# Workshop Notes: Mutating a Minibinder against an Endonuclease

The target is an endonuclease, possibly a single domain of it.

Target sequence: MIVGNRKKYNLVIGIDTGVHTGIATWNVASRKFELIATTSIHKAIMYVQSMFDTHGCKVLVRIEDARLRTWYQSNYKSRDEERKMLQGVGSVKRDAKIWEDFLTDIGIPFEMTHPKNSVTKLNDLSFRKLTKYNKRTSEHSRDAAMLVFGY

Starting binder sequence: QDDEEEEDDEELFVSAVVYALRKALREKGEDGASGKFRKVYEKFKTLAVEMDIDEEEFEEIFYKVKKKVEEEEQQ

A model of the two together, with the target as the first chain:
């Protein structure tokens, strides 16, 4: 894992884990997004592998590490709602482990970010105004984009 | 409502092909890029299968992107 934010990379790829994986590729030189997309975790992994094959260590992956979350909502209306929420929490933690193992094993530069430092939940209109990105996005792909916007 | 999650698998694939072909064209040497383009073609033909992109879609994407990348380098 590379710590610090002074390294020069050509591309920075953001990952928002979950049932629907958000992925965004930021071009450092042009200061533009080359991709903002929603896909499955395995297709996102294949994409990142391909980008590393192309660019080597000039690619940095930034990913939110849900395992660092020390607090989450605990008041639910029913046991079914609680069970579903906790299953979702477990899924994103498992995804974070999968990403870390993959990136470590291949040697892809990456940073695991703390959830509380994330800029999240921008709606489509606010995101378009901030980034000038005019294609359709999802909440997950926008959250991924915000991990890398402006690098 | 329009809040359904949609997968963008084609856009993901296109992005990866663009960067691979840009690299192939940049590093081609005196003989041109044909050998490197062929290597990229075979790699991404295999990847397309894993991303549920059929052969016709792959061919269309690959050659459209190749043309675009070649035009970029003619500037």
């Amino acid at each position: 894992m590379i710590v610090g934010n002074r390294k020069k990379y050509n591309l920075v790829i953001g990952i928002d884990t979950g049932v629907h994986t958000g992925i965004a590729t930021w071009n450092v030189a042009s200061r533009k997004f080359e991709l903002i997309a929603t896909t499955s975790i395995h297709k996102a992994i294949m994409y990142v592998q391909s980008m590393f094959d192309t660019h080597g260590c000039k690619v940095l992956v930034r990913i939110e590490d849900a395992r660092l979350r020390t607090w989450y909502q605990s008041n639910y209306k029913s046991r079914d709602e609680e069970r579903k929420m906790l299953q979702g929490v477990g899924s994103v933690k498992r995804d974070a482990k999968i990403w870390e193992d993959f990136l470590t094993d291949i040697g892809i530069p990456f940073e695991m970010t703390h959830p509380k430092n994330s800029v999240t939940k921008l709606n489509d209109l606010s995101f378009r105004k901030l980034t000038k990105y005019n294609k359709r996005t999802s909440e997950h792909s926008r959250d991924a984009a915000m991990l890398v916007f402006g690098y | 409502q329009d809040d359904e999650e949609e997968e963008d698998d084609e856009e993901l694939f296109v992005s990866a092909v663009v960067y691979a072909l840009r690299k192939a064209l940049r590093e081609k040497g005196e003989d041109g890029a044909s050998g490197k383009f062929r290597k990229v073609y075979e790699k991404f033909k295999t990847l397309a299968v894993e991303m549920d992109i059929d052969e016709e879609e792959f061919e269309e994407i690959f050659y459209k992107v190749k043309k675009k990348v070649e035009e970029e380098e003619q500037q």

Structures and outcomes alike are computed, not measured: each verdict rests on how a structure prediction model rates the interface, not on a laboratory assay.

1. Problem: The starting design is the first baseline. Three mutations arrive together: E11D and L12M in the binder's helix 1, and M51F near the end of its helix 2. E11 only grazes L35 and I36 of the target, L12 sits against the target's I23, T39, K43 and Y47, and M51 rests on the target's K43. Do E11D, L12M and M51F bring about stronger binding than that of the baseline?
Solution: Yes, stronger binding is predicted, and this triple mutant becomes the new baseline. M12 now reaches L35 and A37 as well as I23, T39 and Y47, though it gives up K43. F51 adds the target's M46 to K43, while D11 keeps only a light touch on L35. Nearby, the binder's E4 gains a salt bridge with the target's R136 as E6 loses its own. Wider nonpolar contact probably helps, but the three mutations cannot be credited separately.

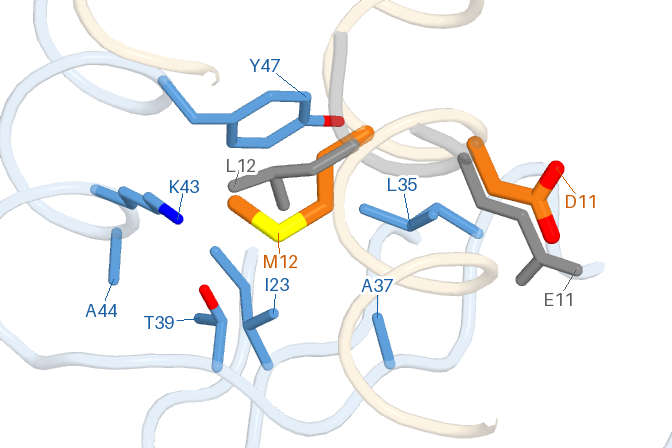
Close-up of L12M and E11D, with the old side chains in gray, the new ones in orange and target residues including I23, L35, A37, T39 and Y47 in blue. Throughout, dashed lines are the polar contacts of just the one model drawn; a bond that most other predictions lack is treated as absent in the text.

2. Problem: E4, near the start of helix 1, lies against R136 in a target loop and forms a salt bridge with it. True or false: with E4D, the binder no longer binds the target as well as the baseline.
Solution: False; it is predicted to bind about as well, and the baseline stays. D4 keeps both the contact and the salt bridge, and its own backbone adds a hydrogen bond to R136. Aspartate is shorter than glutamate but carries the same negative charge, which is likely what matters beside a positive arginine.

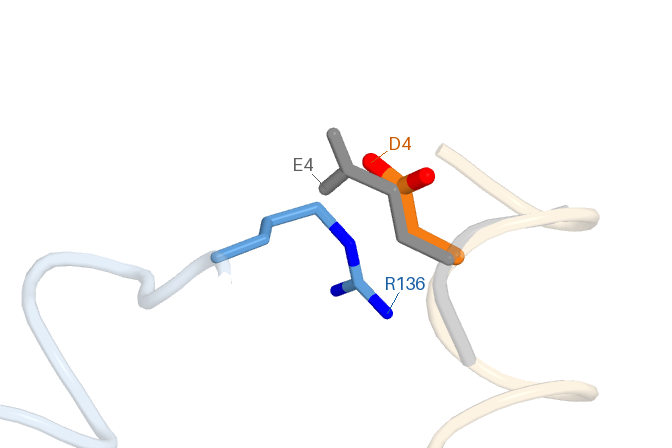
Close-up of E4D beside the target's R136.

3. Problem: K23, further along helix 1, touches the target's T54, and its side chain hydrogen-bonds to that residue's backbone. Does the K23L variant enhance binding of the binder to the target?
Solution: No, predicted binding is essentially unaltered, so the baseline is kept. L23 loses the hydrogen bond and settles against G56 and C57 of the target instead. Around it, the binder's R22 gains a salt bridge with E34, while E4 and E7 lose theirs with R136. New nonpolar contact may roughly offset the lost polar one.

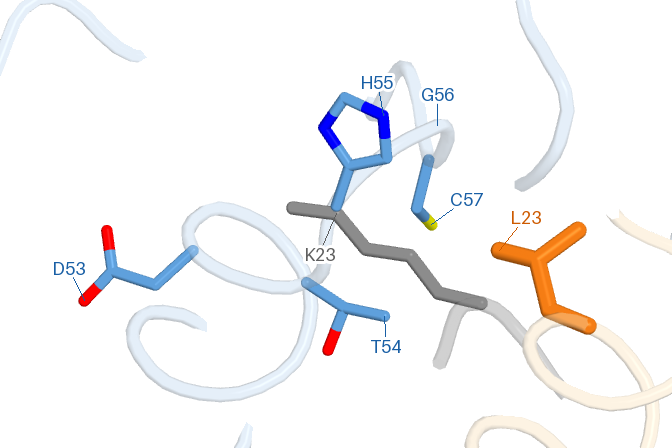
Close-up of K23L, with the target's D53, T54, H55, G56 and C57.

4. Problem: Three mutations come at once: D8S and K23I in helix 1, and D52S in the loop after helix 2. D8 touches the target's A37, hydrogen-bonds to the backbone of T38 and forms a salt bridge with R136. K23 holds T54 as before, and D52 forms a salt bridge with the target's K43. Do D8S, K23I and D52S leave the binding affinity of the binder intact?
Solution: No, affinity is predicted to drop, and the baseline stands. S8 keeps A37 and the hydrogen bond to T38's backbone, but not the salt bridge. S52 has no steady partner, and I23 moves to the target's H55. E4 also loses its hold on R136. Removing two negative charges that face positive target residues is a likely cost, though the three mutations cannot be separated.

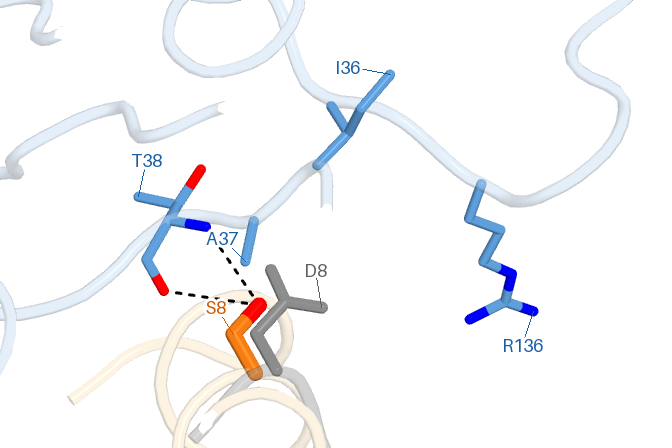
Close-up of D8S, with the target's I36, A37, T38 and R136.

5. Problem: Y19, midway along helix 1, lies against L11, E34, M51 and H55 of the target and hydrogen-bonds with N27. Would you expect Y19H to help this binder engage the target?
Solution: Yes, it should help, and by a large margin in the prediction; the Y19H variant becomes the baseline. H19 still rests on L11, M51 and H55. It gives up the hydrogen bond with N27 but forms new ones with E34 and H55. A smaller, more polar ring probably suits a site that mixes nonpolar surface with an acidic residue.

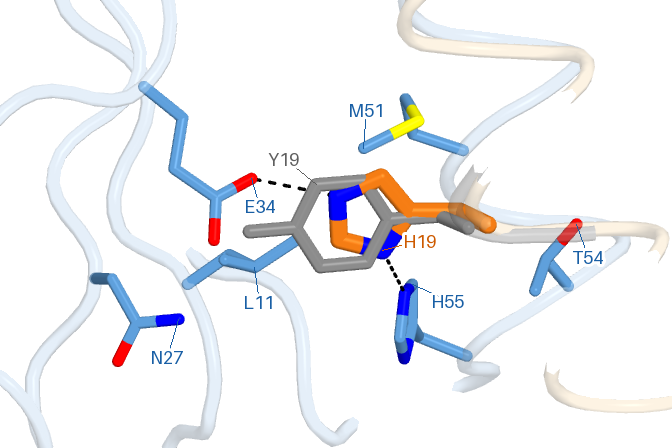
Close-up of Y19H, with the target's L11, N27, E34, M51, T54 and H55.

6. Problem: This round combines A20L in helix 1 with L47V and F51M in helix 2. A20 just grazes the target's T54, L47 sits on M46, and F51 covers both K43 and M46 of the target. Do A20L, L47V and F51M bring about stronger binding than that of the baseline?
Solution: No, binding is predicted to weaken greatly, and the baseline is unchanged. L20 makes fuller contact with T54 and V47 stays on M46, but M51 keeps only K43. M12, itself unmutated here, picks up K43 and loses I23. Thinner nonpolar cover over M46 may contribute, yet the contacts hardly account for so large a drop, and no single mutation can be blamed.

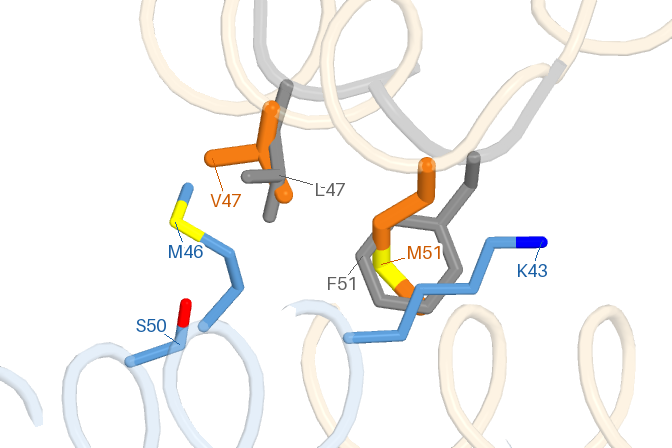
Close-up of F51M and L47V, with the target's K43, M46 and S50.

7. Problem: A16I and A20K lie in helix 1, and G29P in the loop beyond it. A16 sits against the target's Y47, A20 brushes T54, and G29 has no steady target contact. True or false: with A16I, A20K and G29P, the binder no longer binds the target as well as the baseline.
Solution: True, it is predicted to bind less well, so the baseline carries on. I16 touches S50 as well as Y47, while K20 and P29 change little. Elsewhere, the binder's D9 loses its hydrogen bond with T39, its K43 loses a salt bridge with the target's D53, and L47 comes away from M46. The bulkier residue at 16 may disturb the fit, but this round alone cannot show that.

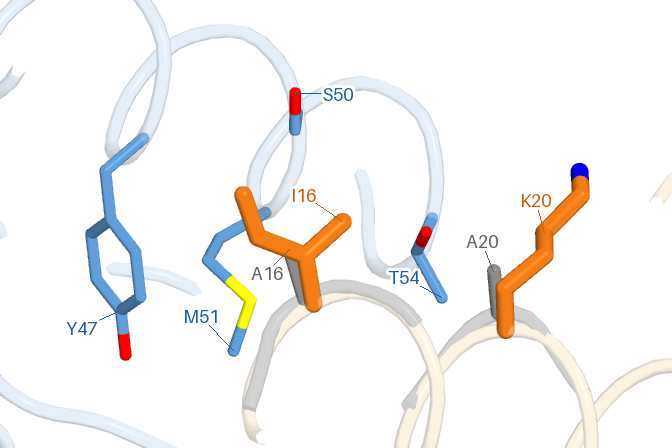
Close-up of A16I and A20K, with the target's Y47, S50, M51 and T54.

8. Problem: A20K and G29P return, now joined by D3P near the start of helix 1. D3 and G29 have no steady target contact, and A20 only brushes T54. Does the D3P, A20K and G29P variant enhance binding of the binder to the target?
Solution: No, predicted binding is about the same, and the baseline remains. K20 now makes fuller contact with T54, while P3 and P29 still touch nothing steadily. These positions lie at or beyond the edge of the interface, which probably explains the small effect. The comparison with the previous round also shifts suspicion there toward A16I, though D3P could be masking a loss.

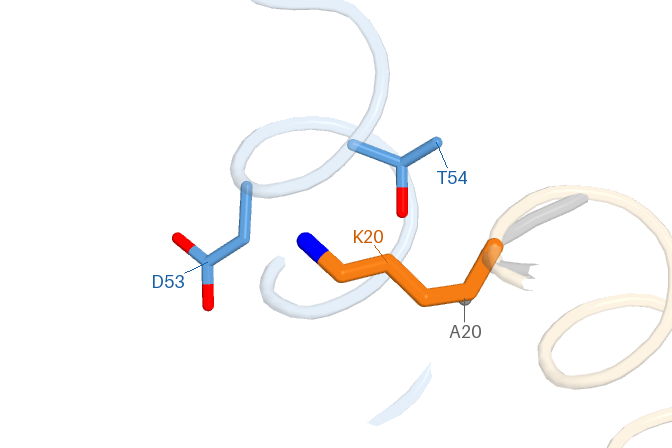
Close-up of A20K, with the target's D53 and T54.

9. Problem: E5D and D11S fall in helix 1, and E50Q in helix 2. E5 lightly touches the target's H20, D11 lightly touches L35 and K135, and E50 sits against M46. Do E5D, D11S and E50Q leave the binding affinity of the binder intact?
Solution: Yes, affinity is predicted to stay about the same, and the baseline holds. D5 shifts its light touch to T38, S11 keeps only L35, and Q50 stays on M46. Glutamine is close in size to glutamate, and its missing charge probably matters little beside a nonpolar methionine.

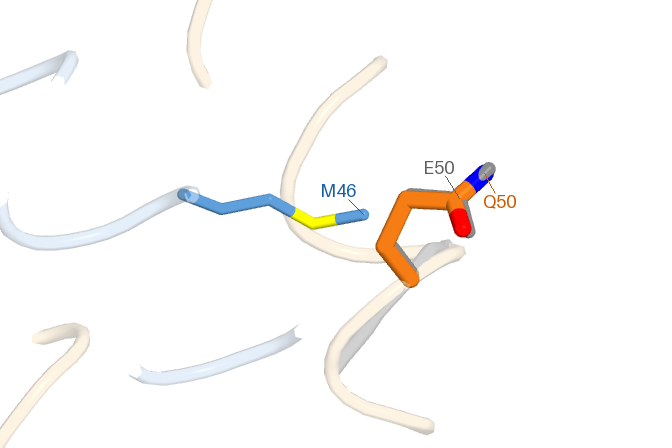
Close-up of E50Q beside the target's M46.

10. Problem: R38 sits in helix 2 with no steady target contact. Would you expect R38N to help this binder engage the target?
Solution: No, engagement seems unaffected in the prediction, and the baseline stays. N38 has no steady target contact either. Swapping one polar residue for another away from the interface probably leaves the contacts that matter alone.

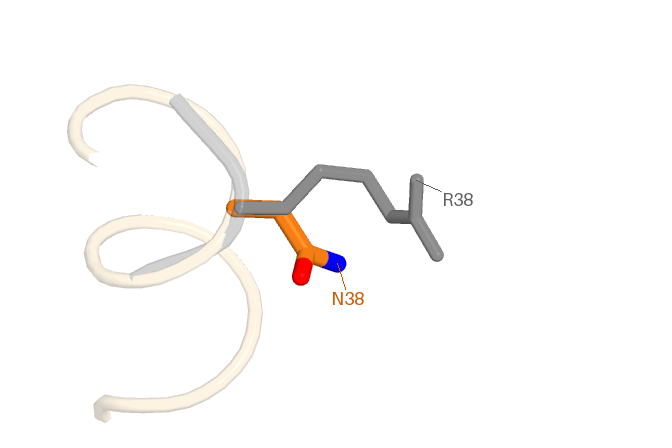
Close-up of R38N, where no target residue is close enough to be drawn.

11. Problem: Three helix 1 mutations are made together: E4Q, D11M and A20N. E4 rests on the target's R136, D11 lightly touches L35 and K135, and A20 brushes T54. Do E4Q, D11M and A20N bring about stronger binding than that of the baseline?
Solution: No, binding is predicted to weaken, and the baseline is retained. Q4 stays on R136 and hydrogen-bonds with it, M11 sits more firmly on L35, and N20 hydrogen-bonds with S50 and T54. Only A16's contact with Y47 is lost. The listed contacts do not clearly explain the decline; losing negative charge near R136 and K135 is one possible reason.

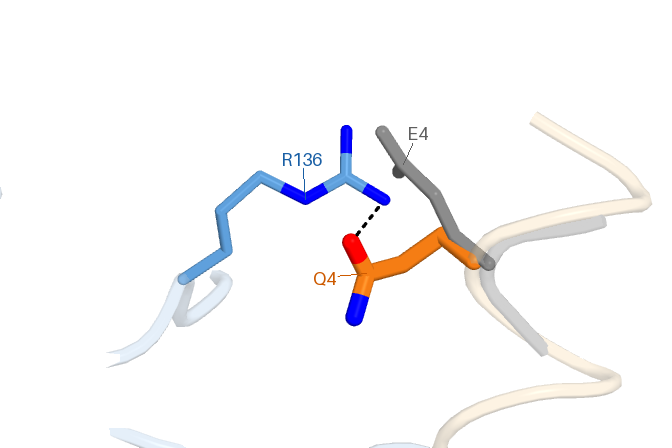
Close-up of E4Q beside the target's R136.

12. Problem: S15, in helix 1, hydrogen-bonds with the target's Y47. True or false: with S15T, the binder no longer binds the target as well as the baseline.
Solution: False; it is predicted to bind about as well, and the baseline is unchanged. T15 loses the hydrogen bond but lies against Y47 instead. Threonine's extra methyl group may supply enough contact to make up the difference.

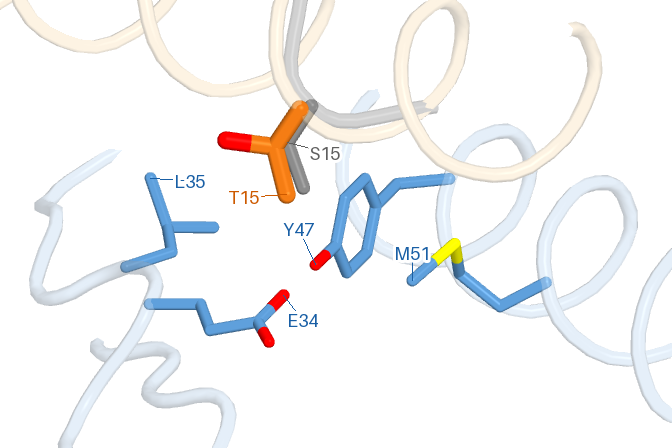
Close-up of S15T, with the target's E34, L35, Y47 and M51.

13. Problem: H19 rests on the target's L11, M51 and H55 and hydrogen-bonds with E34 and H55. Does the H19F variant enhance binding of the binder to the target?
Solution: No, it is predicted to reduce binding, so the baseline keeps H19. F19 covers L11, M51 and H55 and touches E34 too, but both hydrogen bonds are gone. Phenylalanine has an aromatic ring without polar atoms, so the lost hydrogen bonds are the likely cost.

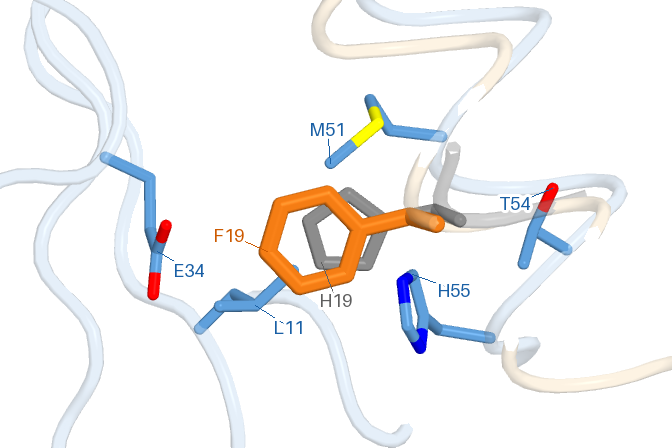
Close-up of H19F, with the target's L11, E34, M51, T54 and H55.

14. Problem: E4D is tried again, now in a binder that carries H19. E4 sits against the target's R136, this time without a salt bridge. Does E4D leave the binding affinity of the binder intact?
Solution: Yes, affinity is predicted to be about the same, and the baseline stays. D4 remains on R136, forms a salt bridge with it and adds a hydrogen bond from its own backbone. The retained negative charge probably explains why the swap is tolerated, although the added contacts bring no predicted gain.

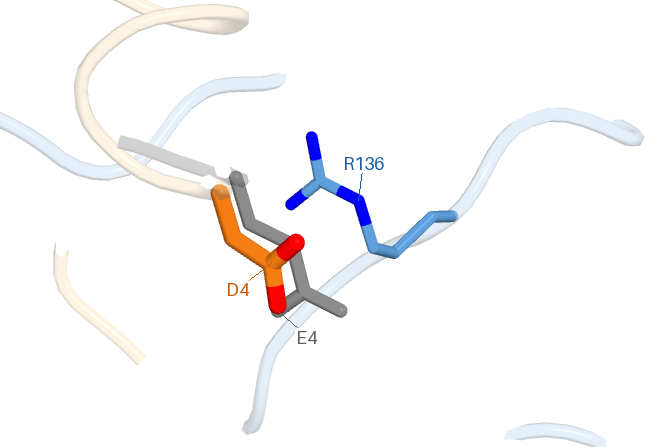
Close-up of E4D beside the target's R136, in the binder carrying H19.

15. Problem: A16, in helix 1, is a small residue set against the target's Y47. Would you expect A16Y to help this binder engage the target?
Solution: No, it should hinder engagement severely, according to the prediction, and the baseline is kept. The model does not settle on a reliable position for Y16, so its contacts cannot be described. Tyrosine is far larger than alanine, and there is probably too little room for it here.

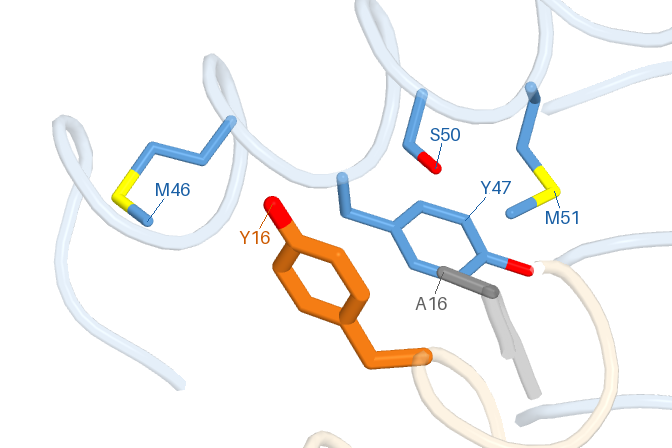
Close-up of A16Y, with the target's M46, Y47, S50 and M51.

16. Problem: E4V and H19N in helix 1 are combined with F51E in helix 2. E4 rests on the target's R136, H19 contacts L11, E34, M51 and H55, and F51 covers K43 and M46. Do E4V, H19N and F51E bring about stronger binding than that of the baseline?
Solution: No, binding is predicted to weaken greatly, and the baseline stands. V4 has no steady partner. N19 keeps the hydrogen bonds with E34 and H55 but loses L11, and E51 only skims K43 and M46. The binder's L47 also leaves M46, and D52 loses its salt bridge with the target's K43. Lost charge at 4 and lost nonpolar surface at 51 are plausible causes, but their shares are unknown.

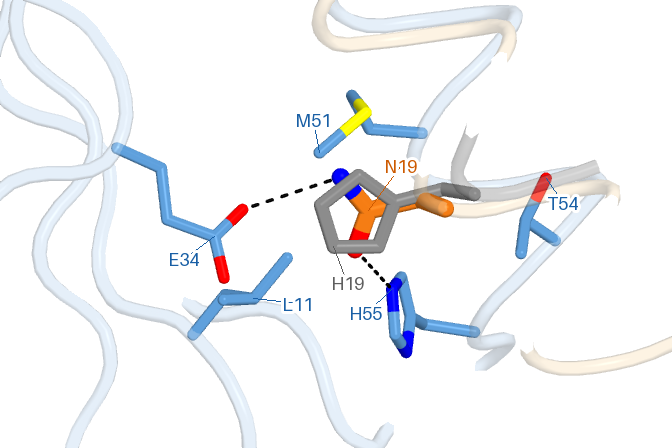
Close-up of H19N, with the target's L11, E34, M51, T54 and H55.

The best design overall is the baseline set in round 5, which carries E11D, L12M, Y19H and M51F. It is predicted to bind far better than the starting design.

Final binder sequence: QDDEEEEDDEDMFVSAVVHALRKALREKGEDGASGKFRKVYEKFKTLAVEFDIDEEEFEEIFYKVKKKVEEEEQQ

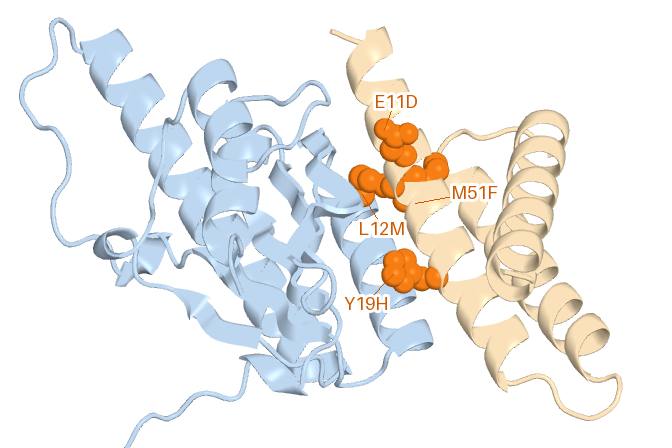
The whole final complex, with the target in pale blue, the binder in pale orange and the side chains that differ from the start shown as orange spheres.

What this target wants from a binder

The predictions favor a histidine at binder position 19, where an aromatic ring meets L11, M51 and H55 and polar atoms serve E34 and H55. Tyrosine and phenylalanine both do worse there, and asparagine appears only in a failing combination. Position 16, against Y47, should stay small: tyrosine alone is strongly unfavorable, and isoleucine appears in a weaker trio.

Negative side chains suit the positive residues of the target. Positions 4 and 8 lie near R136, while 9 and 52 face K43. Aspartate replaces glutamate at 4 without loss, but neutral residues at 4, 8 and 52 occur only in weaker combinations, so their separate costs are unproven. Position 9 is never mutated.

Nonpolar side chains suit positions 12, 47 and 51, which cover I23, L35, A37, Y47 and M46. The predictions favor methionine at 12 and phenylalanine at 51, though these arrived together with E11D. Trimming 47 and 51, or placing a charge at 51, is best avoided, with the caution that other mutations came along each time.

Other positions are more forgiving. S15T, K23L and R38N each change little alone, and E50Q is tolerated in a group. Such sites offer freedom to adjust other properties, but little predicted gain in affinity.